Designing an antibody against Drosophila acylphosphatase

The target is acylphosphatase from Drosophila. The site is largely helical, with adjoining strands, and mixes nonpolar side chains with polar and charged ones. All structures and outcomes here are computed predictions, and none comes from an assay.

Target sequence: MSEAKAEAKAETKGMVMMSCDFQIKGQIPKEAFELFAAAQAQILGLRGYIMQVSENCFQGQLQGPQLVIETFKQVILSVAEYVAAVKEFVITNLTAIQECSYKTFEVKSTDDCDPQCATTAEPKAQDEPH

The binder is an antibody Fv, starting from these sequences: VH: EVKLEESGGGLVQPGGSMKLSCVASGFKFELHKKNWVRQSPEKGLEWVAEIEYYGGKYVTYYAESVKGRFTISSDKSKRSVYLQMNNLRAEDTGIYFCSLLNVVLNYWGQGTLVTVSS VL: QAVVTQESALTTSPGETVTLTCRSSTGAITKYHMVNWVQEKPDHLFTGLIGGTTIRMPGVPARFSGSLIGDKAALTITGAQTDDEAIYFCALIELDYKVFGGGTKLTVL

Predicted starting complex, target first:
Amino acid sequence: MSEAKAEAKAETKGMVMMSCDFQIKGQIPKEAFELFAAAQAQILGLRGYIMQVSENCFQGQLQGPQLVIETFKQVILSVAEYVAAVKEFVITNLTAIQECSYKTFEVKSTDDCDPQCATTAEPKAQDEPH
Amino acid sequence: EVKLEESGGGLVQPGGSMKLSCVASGFKFELHKKNWVRQSPEKGLEWVAEIEYYGGKYVTYYAESVKGRFTISSDKSKRSVYLQMNNLRAEDTGIYFCSLLNVVLNYWGQGTLVTVSS
Amino acid sequence: QAVVTQESALTTSPGETVTLTCRSSTGAITKYHMVNWVQEKPDHLFTGLIGGTTIRMPGVPARFSGSLIGDKAALTITGAQTDDEAIYFCALIELDYKVFGGGTKLTVL
Repeated sequence: MSEAKAEAKAETKGMVMMSCDFQIKGQIPKEAFELFAAAQAQILGLRGYIMQVSENCFQGQLQGPQLVIETFKQVILSVAEYVAAVKEFVITNLTAIQECSYKTFEVKSTDDCDPQCATTAEPKAQDEPH
Repeated sequence: EVKLEESGGGLVQPGGSMKLSCVASGFKFELHKKNWVRQSPEKGLEWVAEIEYYGGKYVTYYAESVKGRFTISSDKSKRSVYLQMNNLRAEDTGIYFCSLLNVVLNYWGQGTLVTVSS
Repeated sequence: QAVVTQESALTTSPGETVTLTCRSSTGAITKYHMVNWVQEKPDHLFTGLIGGTTIRMPGVPARFSGSLIGDKAALTITGAQTDDEAIYFCALIELDYKVFGGGTKLTVL
């Protein structure tokens, strides 16, 4: 009886829950961008957070299926050409998770993180590591 | 305003080659995925290929029906996207559209007709 | 590979609500799938309506909405207008490929 359930998992490769870090760079108006990004993530059912870490940089975490994470990136890149001057959207540390650690998608401030969160070491500029 | 202008279609024999071009304006060229989509009476709309420039590297994807025969490329300085089509078959006949096909931007060119016929 | 299926034709009248559906051969379309909706008008004029299953694109009239209904994706036109007469395609978006449905011809009489 439980054996038949294994066949259903092959129908959608995007059903595995993932966690990743992300970084967005550009000269982006803070007030509009963070609220817009959080609203889009919430509509898509993604969990995690976004936080402005410097004048030209936002970072955070996304939790959800990989296809939905990619959709969020594409939404930000598409609207950002209209609304904000995004130069870069980098995803790192994409890994499978058993369950989400966030209940929703939040906007955080630097006051909510320890000091090491306020500055991000520059990761590789590539879409996928080796 | 986003504009996409295709060119390079025409008549070609089976086994032949053809290169399509698309000149694009009105958006930050490197930030968006660019696509080729084709339409035929027999198959309807069929996605063909996608290219993205990210972190100094081009990333490409192809439909299974064209892998190994078609190559998508781009040139930022000319604001152009290309589709090199080799070893053409009758089933490749259709109207080919350059497109910004993503979840927010759906812009399509006017299309260029490719006819593969003996 | 998935086969995406749509109604071949639907007829409605001005002011009525009409719903077009999109089904995948590989199973239910859920909140974890991505479905786009595109309108084709004569001379191959394509206009994107919905992305991410539910997100209305900028400039698209509010009468167009995307949703999930049962195991299908749906495009609903609330208060159809005569210039909504067109062919409507859905596309199932995967990480490395996209599949279009056959299109629904909507007639508004």

Numbering runs sequentially along each chain. Binder residues are marked HC (heavy chain) or LC (light chain), and unmarked residues belong to the target. Each step edits the working design, the best so far, and is compared with it.

Do HC Tyr54Lys in CDR-H2 and LC Leu95Ser in CDR-L3 help or hurt predicted binding? They hurt badly. HC Tyr54 grazes Lys73 and the Phe89 to Ile91 strand, while LC Leu95 rests against Gln66 and Leu67. The variant cannot be placed reliably. Repulsion from Lys73 or lost nonpolar contact could be responsible, but the pair leaves this open.

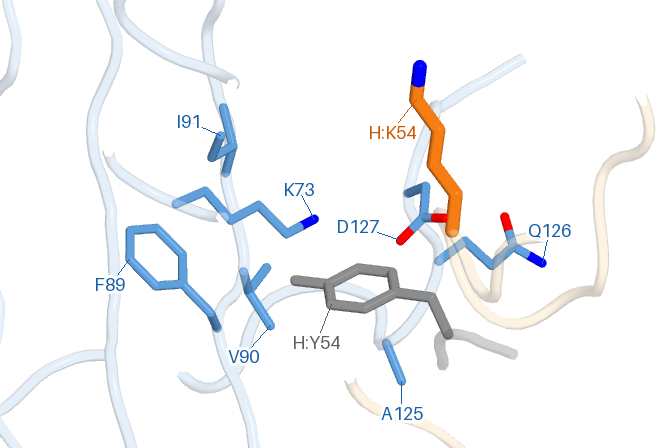
HC Tyr54Lys overlaid on the earlier pose near Lys73 and Ile91, with the old side chain gray, the new one orange and target residues blue. Only one of the repeated predictions is pictured each time, with dashes for its possible hydrogen bonds; the text follows the consensus of the predictions, so the two can differ.

Is predicted binding stronger or weaker with HC Gly55Tyr in CDR-H2? Neither; it is about equal. The glycine has no steady partner, and the new ring reaches Val90. However, HC His32 loses its hydrogen bond to the Leu77 backbone, and both it and HC Leu105 leave Ser78. Gain and loss may cancel, and the starting design stays.

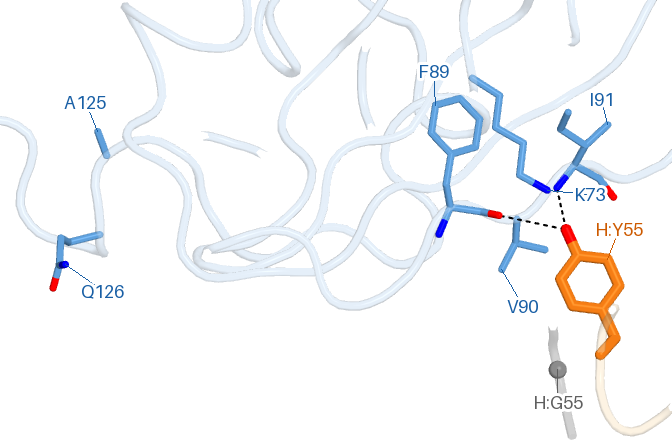
HC Gly55Tyr beside Phe89, Val90 and Ile91.

Will HC Glu52His and HC Tyr54Leu, both in CDR-H2, let the binder engage more strongly? No, far less strongly, by prediction. Removing HC Glu52 should relieve repulsion from nearby Glu70, and leucine might suit the nonpolar strand that HC Tyr54 skims. Yet no dependable pose emerges to show which edit is costly, and both are dropped.

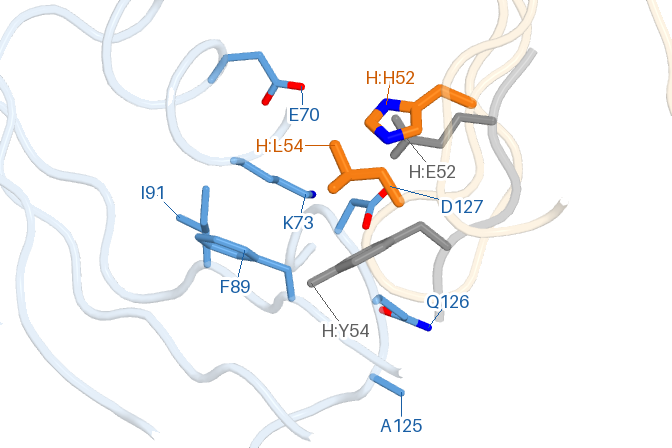
HC Glu52His and HC Tyr54Leu overlaid on the earlier pose near Glu70, Lys73 and Ile91.

Does LC Gly52Ser in CDR-L2 help or hurt? Neither, in the prediction. The glycine brushes Leu44 and Thr71, and the serine only Thr71, with no hydrogen bond for its hydroxyl. HC His32 again loses its Leu77 hydrogen bond and Ser78 contact. The position looks peripheral, and glycine stays.

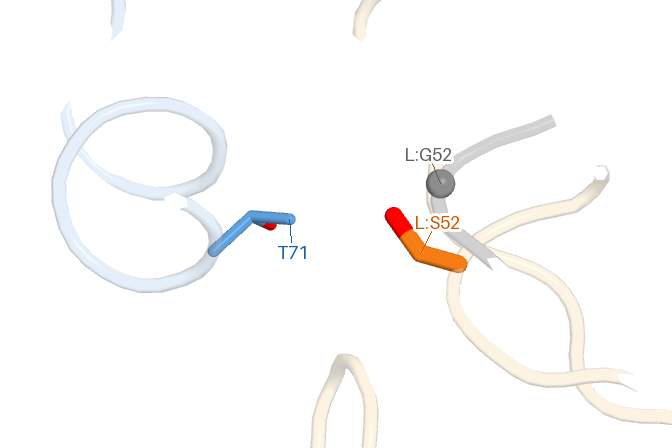
LC Gly52Ser next to Thr71.

Is the HC Leu31His variant, edited in CDR-H1, expected to bind more strongly or more weakly? About equally. Leucine lies against Leu77 and Lys87; histidine keeps the Leu77 contact and hydrogen bonds to the Lys87 backbone. The pose shifts, HC His32 trades its bond to Leu77 for one to Gln74, and HC Leu105 leaves Ser78. This looks like an even exchange and is not kept.

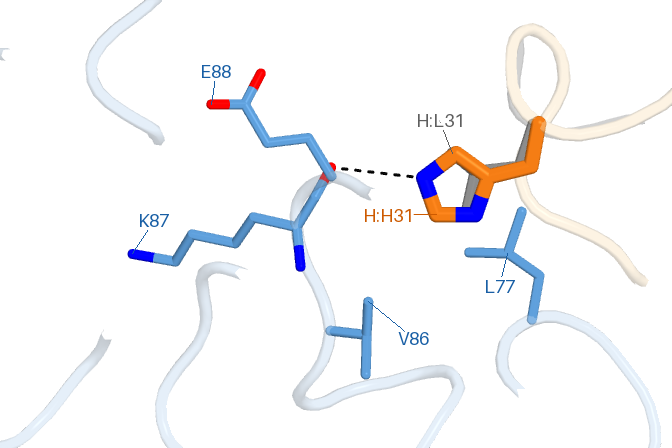
HC Leu31His near Leu77 and Lys87, with the old binder overlaid on the new pose.

Will HC Tyr54Gln tighten the modelled engagement? Yes, greatly. Where tyrosine only skims the surface, glutamine hydrogen bonds to Lys73 and the Ile91 backbone. Its amide can both donate and accept, unlike the lysine and leucine side chains tried here in pairs, which plausibly suits this spot. LC Glu94 also reaches Thr12, and LC Leu95 reaches Lys13 and Gly14, although HC His32 loses its Leu77 bond and Ser78 contact. This becomes the working design.

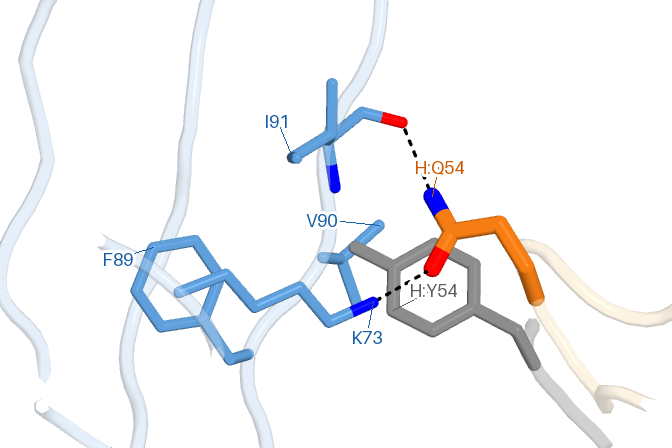
HC Tyr54Gln near Lys73 and Ile91, with the old binder overlaid on the new pose.

Do HC Lys33Asn in CDR-H1 and HC Val104His in CDR-H3 help or hurt? They hurt predicted binding. Short, neutral asparagine gives up the lysine's salt bridge with Glu70. At HC 104, contact moves from Gln74 and Val75 to Val75 and Ser78. HC Asn102 loses its hydrogen bond to Gln74, and HC Val103 leaves Leu67 and Glu70. New HC Lys28 contacts at Ala80 and Glu81 apparently cannot compensate. The lost bridge is a likely cause, though not isolated, and neither edit is kept.

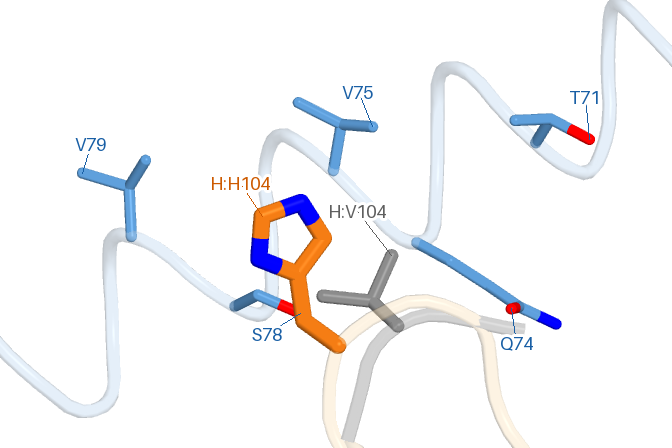
HC Val104His beside Gln74, Val75 and Ser78.

With HC Leu31Phe and, in CDR-L3, LC Tyr97Phe, is predicted binding stronger or weaker? About the same. HC Phe31 adds Val86 to the leucine's partners, Leu77 and Lys87. LC Phe97 settles against Thr12, which tyrosine only grazes, and HC His32 bonds to Gln74. The added contacts do not explain the flat result, and the working design stands.

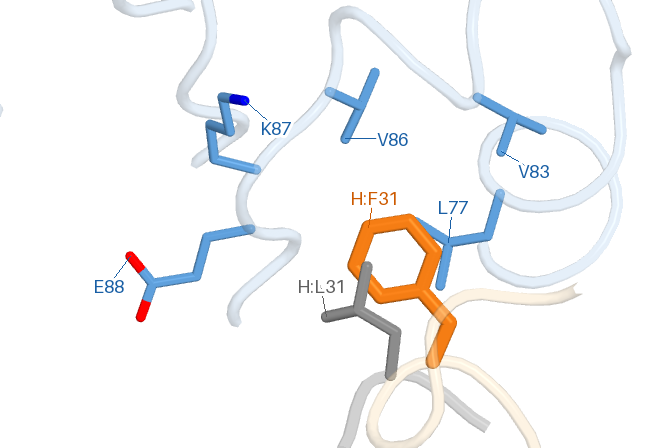
HC Leu31Phe near Leu77, Val86 and Lys87.

Will HC Glu52Leu with LC Asp96Asn in CDR-L3 strengthen engagement? No, it is predicted to be far weaker. In the working design, HC Glu52 forms a salt bridge with Lys73 despite lying near Glu70, whereas LC Asp96 hardly meets Lys13. The variant has no reliable pose and is discarded. Both replacements of HC Glu52 fare badly, suggesting that the acid matters, though each comes with another edit.

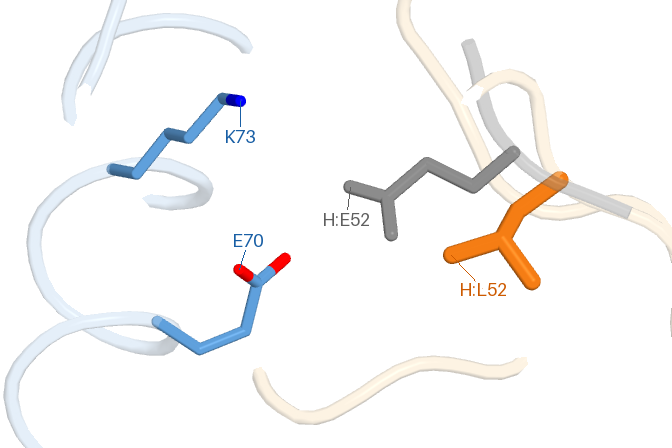
HC Glu52Leu near Glu70 and Lys73.

Does LC Tyr32Asn in CDR-L1 help or hurt? It helps, in the model. Tyrosine covers Met15, Pro65 and Val68, and asparagine retains Met15 and Val68. A smaller side chain may fit more easily, but the contacts offer no clear reason. The edit joins the working design.

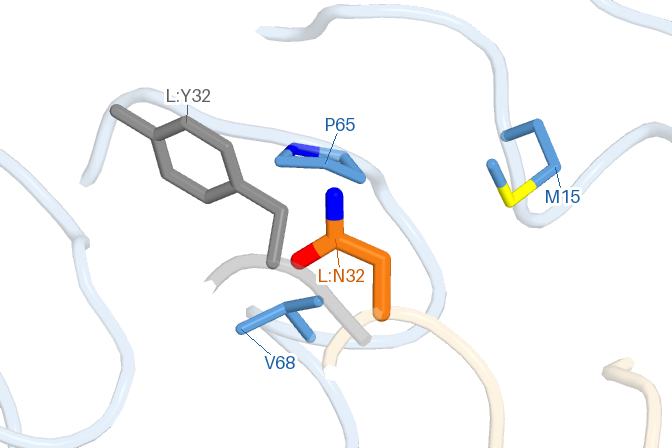
LC Tyr32Asn beside Met15, Pro65 and Val68.

Is computed binding stronger or weaker with LC Leu95Ile? Neither. Isoleucine keeps the leucine's contacts with Lys13, Gln66, Leu67 and Glu70, losing only Gly14. Either branched nonpolar side chain seems to serve, and the working design is unchanged.

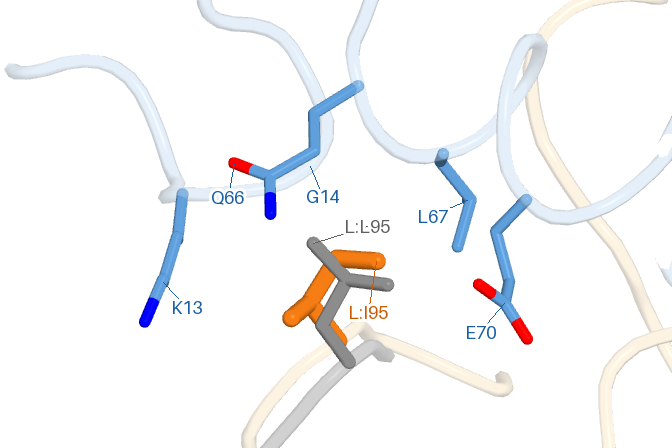
LC Leu95Ile among Lys13, Gly14, Gln66, Leu67 and Glu70.

Will LC Glu94Ala in CDR-L3 give a firmer predicted hold? No, a much weaker one. Glutamate lies against Thr12 and hydrogen bonds to it, while alanine merely brushes Leu67. The pose shifts, the salt bridge from HC Glu52 to Lys73 breaks, and HC Lys28 comes near the like-charged Lys87. The glutamate appears to steady the whole interface, and it stays.

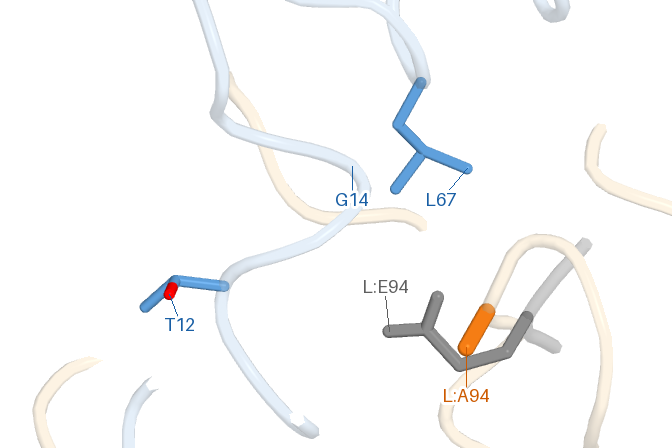
LC Glu94Ala near Thr12, Gly14 and Leu67.

Do HC Lys33His and, in CDR-H3, HC Val103Phe help or hurt? They hurt predicted binding severely. Histidine loses the Glu70 salt bridge and only skims Gln74. Phenylalanine keeps the valine's contacts with Leu67, Glu70 and Thr71 but not Gln74. HC Glu52 moves away from both Glu70 and its partner Lys73, while HC Leu105 gains Ser78. Lost charge pairing, the ring's bulk or both may be responsible, and the pair is dropped.

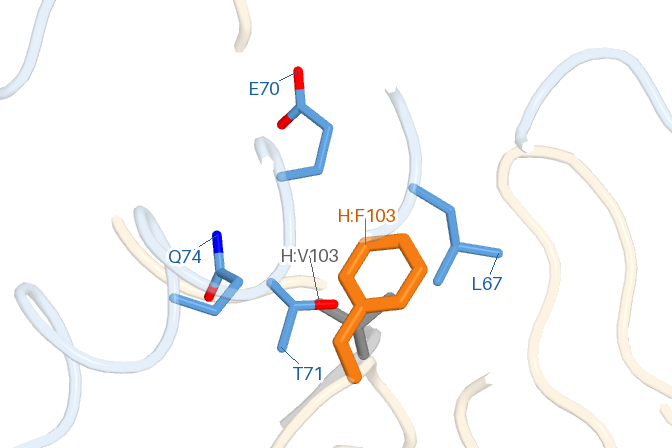
HC Val103Phe beside Leu67, Glu70, Thr71 and Gln74.

Is predicted binding stronger or weaker with HC Val103Thr and LC Leu95Ile together? Stronger. Threonine, about the size of valine, gives up Glu70 and Gln74 but stays against Leu67 and Thr71, adding a hydrogen bond to Thr71. LC Ile95 behaves as before, and HC Gln54 gains Val90. Since the isoleucine alone makes little difference, the threonine probably supplies the gain. Both edits are carried forward.

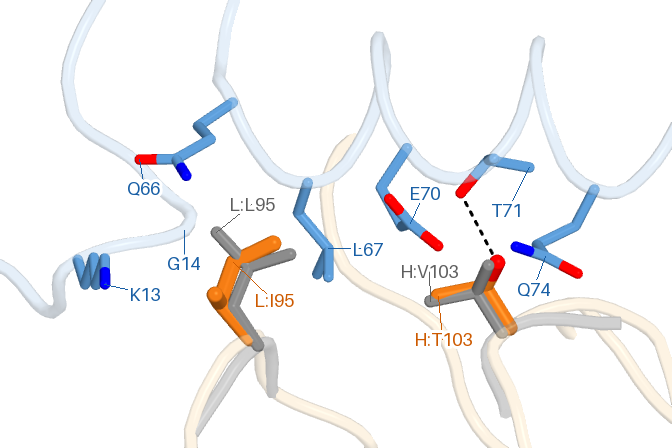
HC Val103Thr and LC Leu95Ile near Lys13, Leu67, Glu70 and Thr71.

Will HC Asn102Ser in CDR-H3 and LC His33Tyr in CDR-L1 let the binder engage more strongly? No, about as strongly, by prediction. Serine still touches Gln74 but lacks the asparagine's hydrogen bond. Tyrosine lies against Met15 as histidine does, and LC Asn32 gains contact there. Small changes may offset each other, and neither edit is kept.

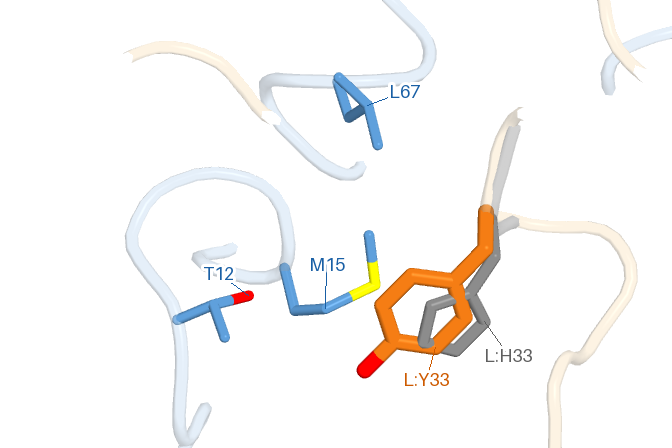
LC His33Tyr near Thr12, Met15 and Leu67.

The best design carries HC Tyr54Gln, HC Val103Thr, LC Tyr32Asn and LC Leu95Ile. It is predicted to bind far better than the start, with a confidently modelled interface.

Final sequences: VH: EVKLEESGGGLVQPGGSMKLSCVASGFKFELHKKNWVRQSPEKGLEWVAEIEYQGGKYVTYYAESVKGRFTISSDKSKRSVYLQMNNLRAEDTGIYFCSLLNTVLNYWGQGTLVTVSS VL: QAVVTQESALTTSPGETVTLTCRSSTGAITKNHMVNWVQEKPDHLFTGLIGGTTIRMPGVPARFSGSLIGDKAALTITGAQTDDEAIYFCALIEIDYKVFGGGTKLTVL

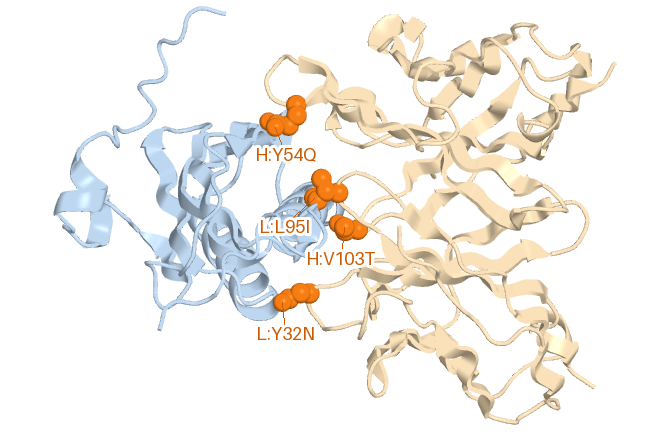
The final complex, with the target pale blue, the binder pale orange and side chains that differ from the start as orange spheres.

The predictions favor well-placed polar groups around modest nonpolar contacts. Single edits support an amide at HC 54 facing the Ile91 backbone, glutamate at LC 94 for Thr12, and asparagine over tyrosine at LC 32. HC 103 appears to want a small hydroxyl-bearing side chain for Thr71, while leucine or isoleucine at LC 95 covers Leu67. Paired edits suggest keeping HC Lys33 opposite Glu70 and HC Glu52 opposite Lys73. The modelled results argue against removing those charges or trimming LC Glu94, and show no reward for added aromatic rings at HC 31 or HC 55.